# Minibinder design against peptidyl-tRNA hydrolase

The target is peptidyl-tRNA hydrolase from Rhabditida.

Target sequence: MGGIHSTNVINRQHKMVFVVNMSLKMGAGKLAAQVGHATLGVYRLAQRSEDGQHALDAWRISGEMKVVVKGHNTETLLDFFKQAKDLGLFAYIVSDAGRTQIPAGSRTVLGIFGPTHLVDLVTGELKLL

Starting binder: QSLLEFVDEVQQDFLSAIEERIRGYSKKELRREYIETMRRIRREVLEVARELRRTGRDVRREFRFRVGGVRQELTLRADARTGELTYTFRDASQ

Folding the sequences together gives this model.
């Protein structure tokens, strides 16, 4: 372990990760739209604070990285939502109200945004969609 | 460099420092320890900065962390003359 300064941080890397509720068996079109809702939701949430605005700027400069991963069910999404919030990450969870035939209380997509090293602690074990 | 950028640096350096030493564990098995450690690092850095601002005096705090049997000591320093925050990690194998 080295000294006071890290040599790993030239540009602060941020990523946006979407955890899809695979138990709902959404068709491709619906899934894509739900990821779109999650993107806007977490983006608007981050815009509300100075820290979030700085994070969005860093993310934009580094290419607006987005990754879609598989979540097992609504319980998994809610658990990861809580873990993300505990780490100070921006997190937004989507429900498909009024136009869905999914069970009441179901969540479709969880969007998580922040520094890559923290986002990876929450979602890094999940498989890519 | 902002205070939260400093927090990110400390967190990343900690993760890099222990990654090779705990390769035999899955991150799932240690996830709670990782998350708690990241949260503690953030809290302690912010506390040190607040103490410096409140008192106008040098601050030095030491913390110990353990993830998967790997122990590290973090020393945080805030210099009242310059306003600079610095840190060091040391192996605290005990």
């Amino acid at each position: 372990m080295g000294g006071i300064h890290s040599t790993n941080v030239i540009n602060r890397q941020h990523k946006m990760v979407f955890v899809v509720n695979m138990s709902l068996k959404m068709g491709a079109g619906k899934l894509a739209a739900q990821v779109g809702h999650a993107t806007l939701g977490v983006y608007r949430l981050a815009q509300r604070s100075e820290d979030g605005q700085h994070a969005l700027d860093a993310w934009r400069i580094s290419g607006e990285m987005k990754v879609v991963v598989k979540g097992h069910n609504t319980e998994t999404l809610l658990d990861f939502f809580k873990q993300a919030k505990d780490l100070g990450l921006f997190a937004y969870i989507v429900s498909d109200a009024g136009r869905t035939q999914i069970p009441a209380g179901s969540r479709t997509v969880l969007g998580i945004f922040g520094p890559t090293h923290l986002v990876d602690l929450v979602t890094g074990e999940l498989k890519l969609l | 460099q902002s205070l939260l950028e400093f927090v990110d640096e400390v967190q990343q350096d900690f993760l890099s420092a222990i990654e090779e030493r705990i390769r035999g564990y899955s991150k799932k098995e240690l996830r709670r320890e990782y998350i708690e450690t990241m949260r503690r690092i953030r809290r302690e850095v912010l506390e040190v900065a607040r103490e410096l601002r409140r008192t106008g005096r040098d601050v030095r705090r030491e913390f110990r962390f353990r993830v998967g049997g790997v122990r590290q000591e973090l020393t945080l320093r805030a210099d009242a003359r310059t306003g600079e925050l610095t840190y060091t990690f040391r192996d605290a194998s005990q």

Every structure here, and every gain, loss or tie, is a computational estimate rather than a measurement.

## The first two helices and the nearby strand

The first candidate combines Q11L and I35E. In the starting binder, Gln11 hydrogen-bonds to target His117, and Ile35 rests against target Gln83 and Leu87. The pair ranks far lower and yields no dependable model of the complex. Losing the hydrogen bond or placing a charge beside a leucine could each be costly.

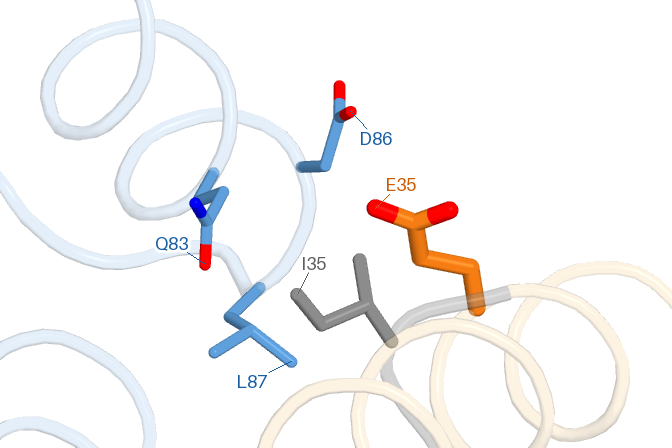
Binder mutation I35E near target Gln83, Asp86 and Leu87, with the old side chain gray, the new one orange and target residues blue. Here and below, any dashes link polar atoms that lie close in one sampled model; the text goes by what most predictions agree on, which may be fewer bonds.

E19N alters a first-helix residue with no regular target partner, while F89M replaces a strand residue that only grazes target Met1 and Gly2. The ranking hardly moves, so the starting design remains the incumbent. Neither new residue holds a contact. Binder Gln12 gains a hydrogen bond to the backbone of target Asn11, while binder Asp8 loses its salt bridge to target Arg12.

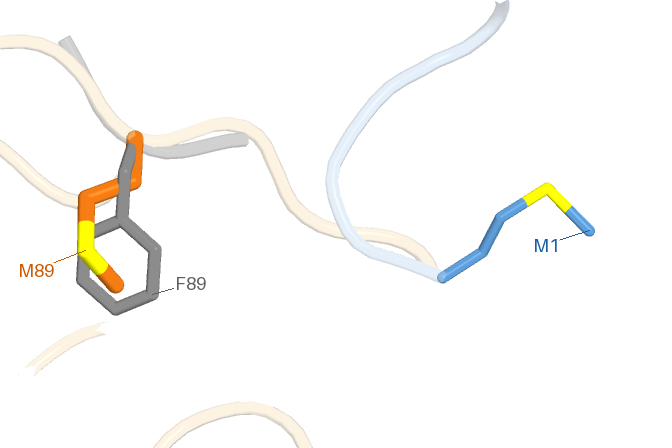
Binder mutation F89M near target Met1.

E5D shortens a first-helix side chain that lies against target Arg12. Predicted binding is essentially unchanged, and the incumbent stays. Asp5 still touches that arginine and adds a backbone hydrogen bond with it, but binder Asp8 loses its salt bridge, so the effects may cancel.

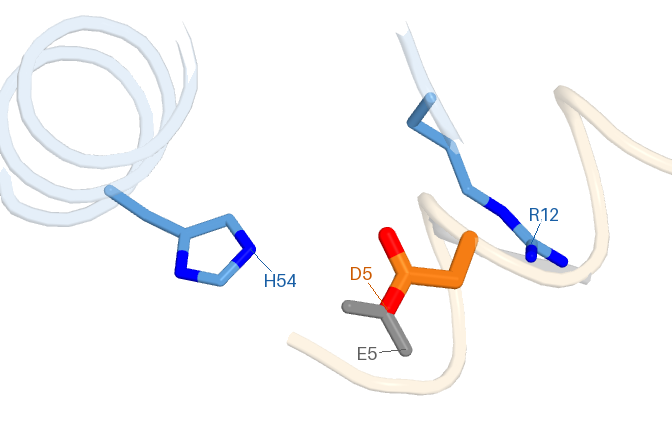
Binder mutation E5D near target Arg12 and His54.

Q12H and R31F come together. Binder Gln12 touches target His117, while Arg31, on the second helix, leans on target Phe80 and hydrogen-bonds to target Gln83. This candidate ranks far lower, and its placement is unreliable. Phenylalanine cannot supply the arginine's hydrogen bond, though the histidine may share the blame.

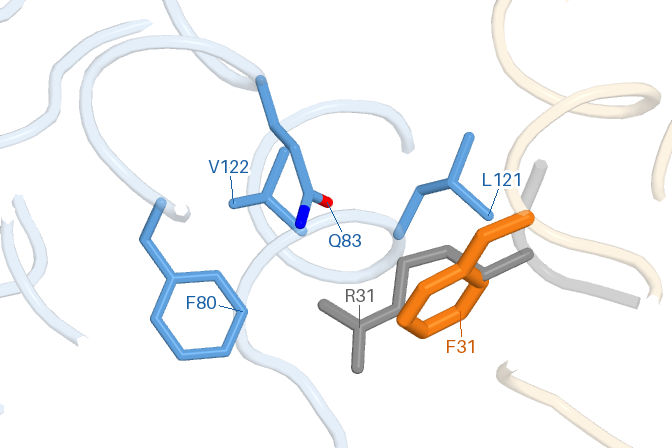
Binder mutation R31F near target Phe80, Gln83, Leu121 and Val122.

E5W with R31Y puts aromatic rings in place of the binder's glutamate beside target Arg12 and its arginine beside target Phe80 and Gln83. The pair is predicted to weaken binding sharply. No trustworthy complex emerges. Both sites plausibly prefer flexible, charged residues, but their effects cannot be separated.

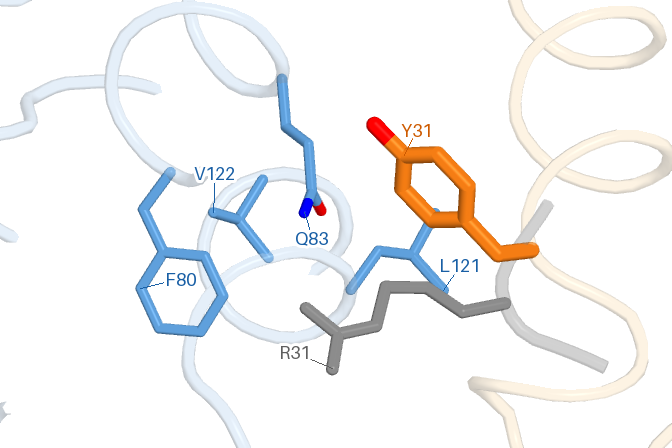
Binder mutation R31Y near target Phe80, Gln83, Leu121 and Val122.

D13P changes a first-helix residue with no lasting target contact, and Y34H changes a second-helix residue that sits against target Leu121. The result ranks far below the incumbent, without a credible docked structure. Proline may disrupt the helix, and histidine offers the leucine less nonpolar surface than tyrosine does.

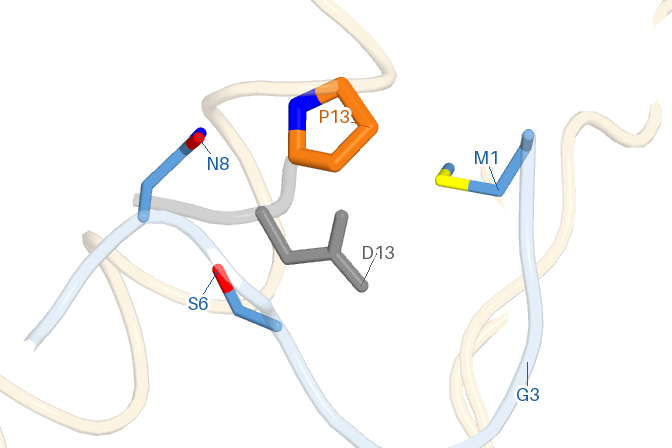
Binder mutation D13P near target Met1, Gly3, Ser6 and Asn8.

The next candidate carries D8E and K28T. Binder Asp8 forms a salt bridge with target Arg12 and touches target His117, while binder Lys28 just brushes target Glu125. It ranks about level and is not kept. Glu8 preserves the bridge and reaches target Pro115, and Thr28 hydrogen-bonds to target Glu125. Binder Gln12 and Arg31 also gain hydrogen bonds, so extra contacts alone do not ensure a higher rank.

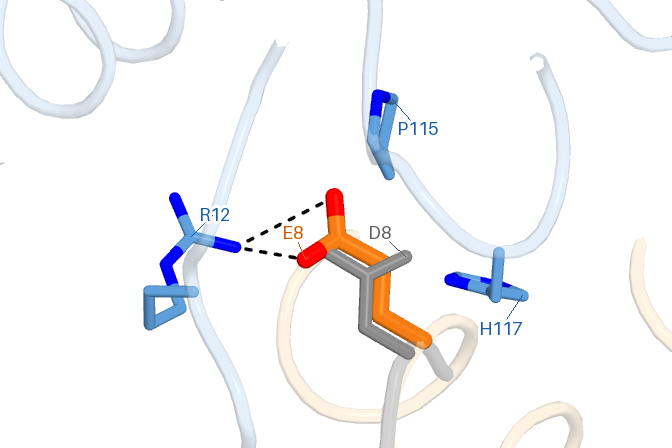
Binder mutation D8E near target Arg12, Pro115 and His117.

Q11Y is paired with T86Y, replacing the binder glutamine bonded to target His117 and a third-strand threonine that touches target Ile4. Together they are predicted to weaken binding greatly. The binder's position is too uncertain to read contacts from. Either ring, or the combination, could be responsible.

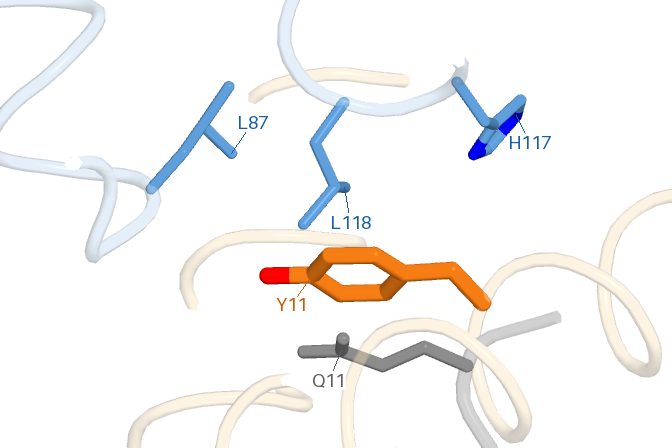
Binder mutation Q11Y near target Leu87, His117 and Leu118.

R31K keeps the positive charge on the binder side chain that touches target Phe80 and hydrogen-bonds to target Gln83. It ranks higher and becomes the incumbent. The binder settles differently: Lys31 retains the bond to Gln83, lies against target Val122, hydrogen-bonds to its backbone and forms a salt bridge with target Glu125. Lysine's compact charged tip probably suits this cluster of oxygen atoms better than arginine's broad one. Binder Asp8 meanwhile gains target Pro115 but loses its bridge to target Arg12.

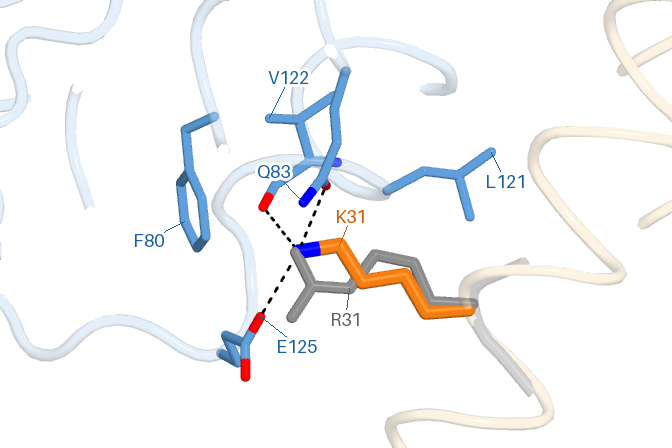
Binder mutation R31K near target Phe80, Gln83, Leu121, Val122 and Glu125.

## The target's N-terminal segment and its acidic residues

D13Y and S16L enlarge first-helix residues that have no consistent target partners. Little changes in predicted binding, and the R31K design stays. With the binder repositioned, Tyr13 meets target His5 and Ser6, and Leu16 meets target Met1, His5 and Val9. This end of the target may be too flexible to reward added packing.

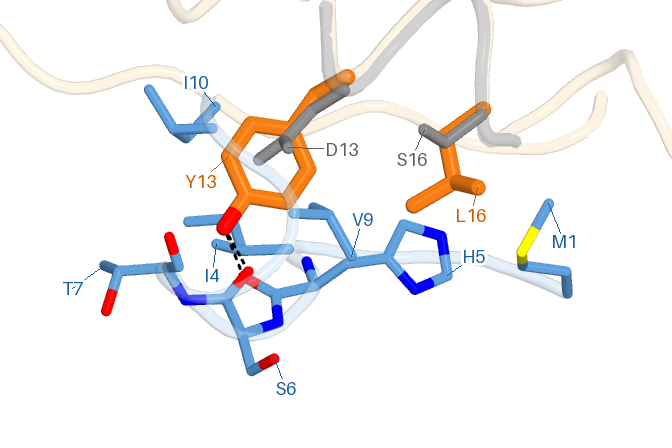
Binder mutations D13Y and S16L near target Met1, His5, Ser6 and Val9.

Q11L returns alongside K31D. Binder Gln11 bonds to target His117, and Lys31 engages target Gln83, Val122 and Glu125. The candidate ranks far lower, with no convincing bound arrangement. Aspartate cannot donate the lysine's hydrogen bonds and would likely repel target Glu125, although the leucine may contribute too.

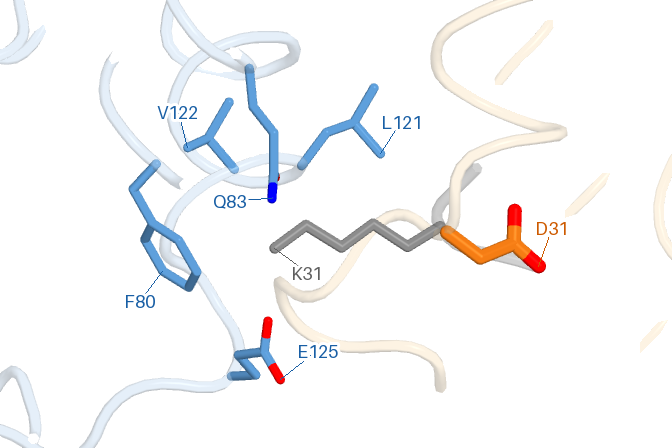
Binder mutation K31D near target Gln83, Val122 and Glu125.

S16R changes a binder residue with no firm contact. It comes with R39E on the second helix, where the arginine now touches target Asp86 and hydrogen-bonds to its backbone. Binding is predicted to weaken markedly, and the complex cannot be modelled reliably. Glutamate facing aspartate is a plausible cause, but it is not tested alone.

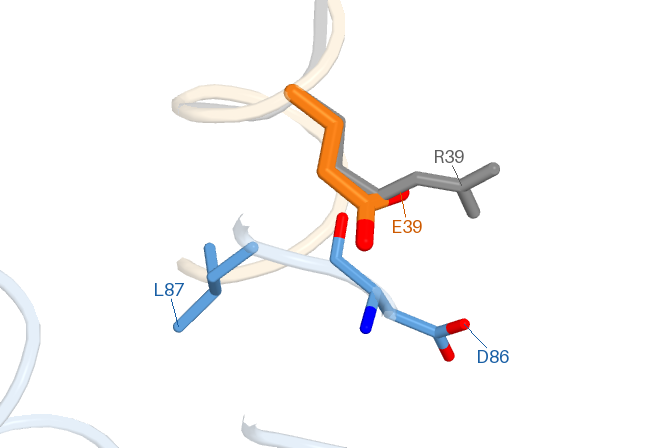
Binder mutation R39E near target Asp86 and Leu87.

E9D shortens a first-helix residue that has no stable partner in the incumbent, while R39A removes the binder arginine bonded to target Asp86. This pair is predicted to strengthen binding, and both mutations join R31K in the new incumbent. Asp9 forms a salt bridge with target Arg12, Ala39 only skims target Asp86 and Leu87, and binder Arg42 now reaches target Gly88. The new bridge or the reduced bulk could explain the gain.

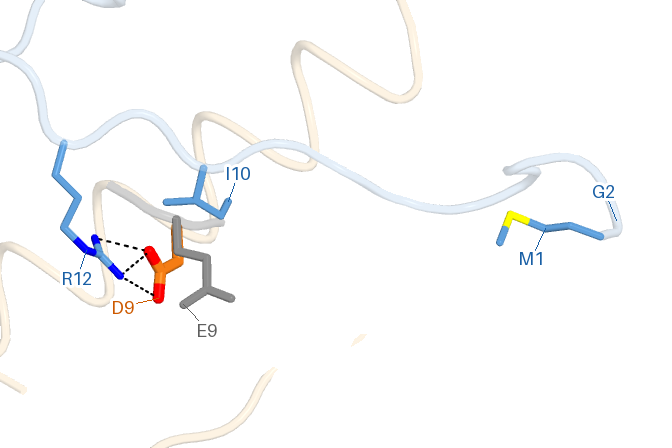
Binder mutation E9D near target Met1, Gly2, Ile10 and Arg12.

## Around target His117, Leu118 and Leu87

E5K reverses the charge of a binder residue that touches target Arg12 and shares a backbone hydrogen bond with it. Its companion, M38F, replaces a second-helix methionine lying against target Leu118 and Leu121. The candidate falls far lower in rank. The binder moves, and although Phe38 keeps both leucines, Lys5 disengages, binder Asp9 loses its bridge and binder Gln11 loses target His117 and Leu118. Repulsion from the arginine or crowding by the rigid ring may be responsible.

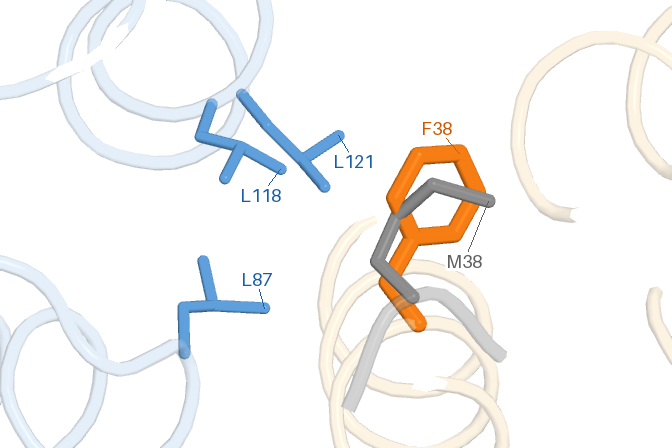
Binder mutation M38F near target Leu87, Leu118 and Leu121.

Q11L is tried alone, where the binder's glutamine hydrogen-bonds to target His117 and touches target Leu118. It ranks lower, and the incumbent stands. Leu11 keeps only the Leu118 contact. As the binder readjusts, its Asp8 bonds to target Arg12 and His117, but its Met38 loses target Leu118 and its Gln12 loses a bond to target Asn11. Leucine seems to give up the histidine without adding enough packing in return.

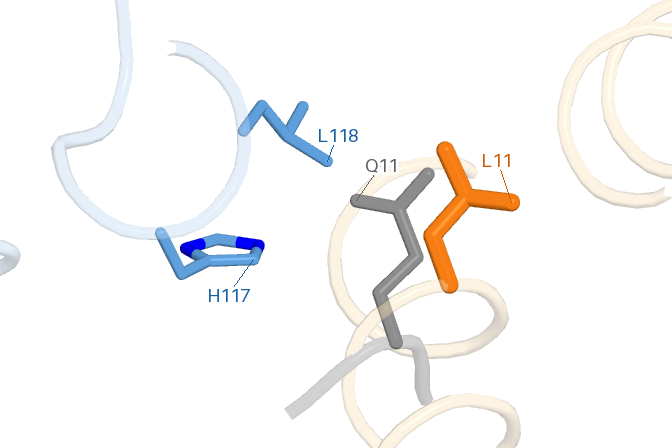
Binder mutation Q11L near target His117 and Leu118.

R42D puts an acid in place of the second-helix arginine resting on target Gly88. This single mutation is predicted to weaken binding severely, leaving no dependable complex. The short aspartate may fail to reach the glycine, and its charge may be unwelcome near target Asp86.

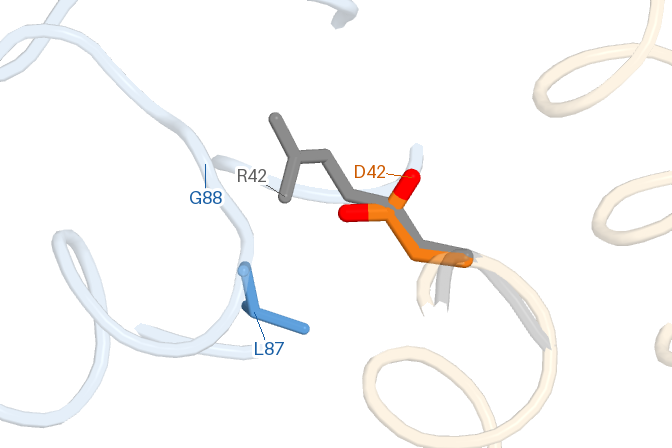
Binder mutation R42D near target Leu87 and Gly88.

Q11Y is tested by itself, again replacing the binder glutamine that engages target His117 and Leu118. It ranks far higher and takes over as incumbent. Tyr11 spans target His117, Leu118 and Leu121, and its broad ring probably repays the lost hydrogen bond as leucine could not. The binder reseats, with its Leu4 moving from target Asp51 to Leu89 and Pro115, and its Ser2 taking up Asp51. The earlier drop with Q11Y may therefore reflect T86Y or the absence of the mutations adopted since.

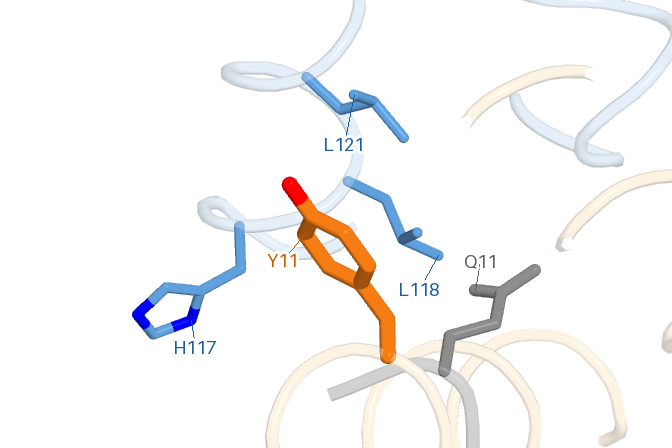
Binder mutation Q11Y near target His117, Leu118 and Leu121.

## The resulting interface

The best design carries E9D, Q11Y, R31K and R39A. It ranks far higher than the start, and its interface is modelled with confidence.

Final binder: QSLLEFVDDVYQDFLSAIEERIRGYSKKELKREYIETMARIRREVLEVARELRRTGRDVRREFRFRVGGVRQELTLRADARTGELTYTFRDASQ

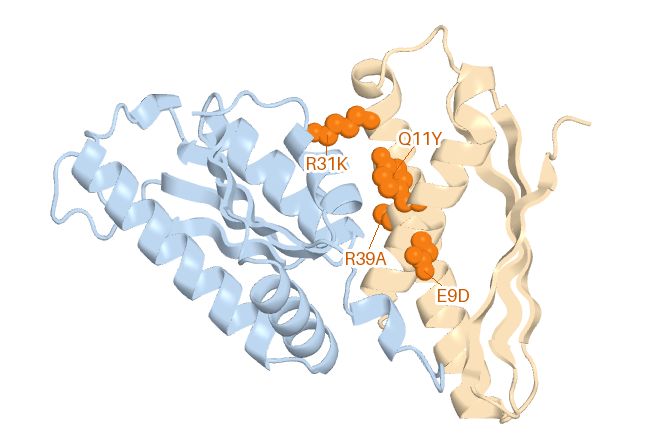
The whole final complex, with the target pale blue, the binder pale orange and side chains that differ from the start as orange spheres.

## What this target wants

The predictions favor nonpolar coverage of target Leu87, Leu118 and Leu121, flanked by matched charges. Binder position 11 does best with tyrosine, while leucine falls short of glutamine. Binder Val7, Tyr34 and Ile35 extend this patch, and Leu4 covers target Leu89, Phe90 and Pro115.

On one flank, the models favor acids at binder positions 5, 8 and 9, all bridging to target Arg12, with binder Gln12 bonded to target His117. On the other, they favor lysine at binder position 31, facing target Gln83, Val122 and Glu125, and retaining binder Arg42 against target Leu87 and Gly88. Alanine suffices at binder position 39.

The clearest mutations to avoid are R42D and Q11L, each of which ranks lower alone. Acids at binder positions 31, 35 and 39, aromatics at 31, lysine or tryptophan at 5, and proline at 13 also look unfavorable, though that evidence comes only from pairs. Extra packing against the target's N-terminal segment brings no predicted benefit.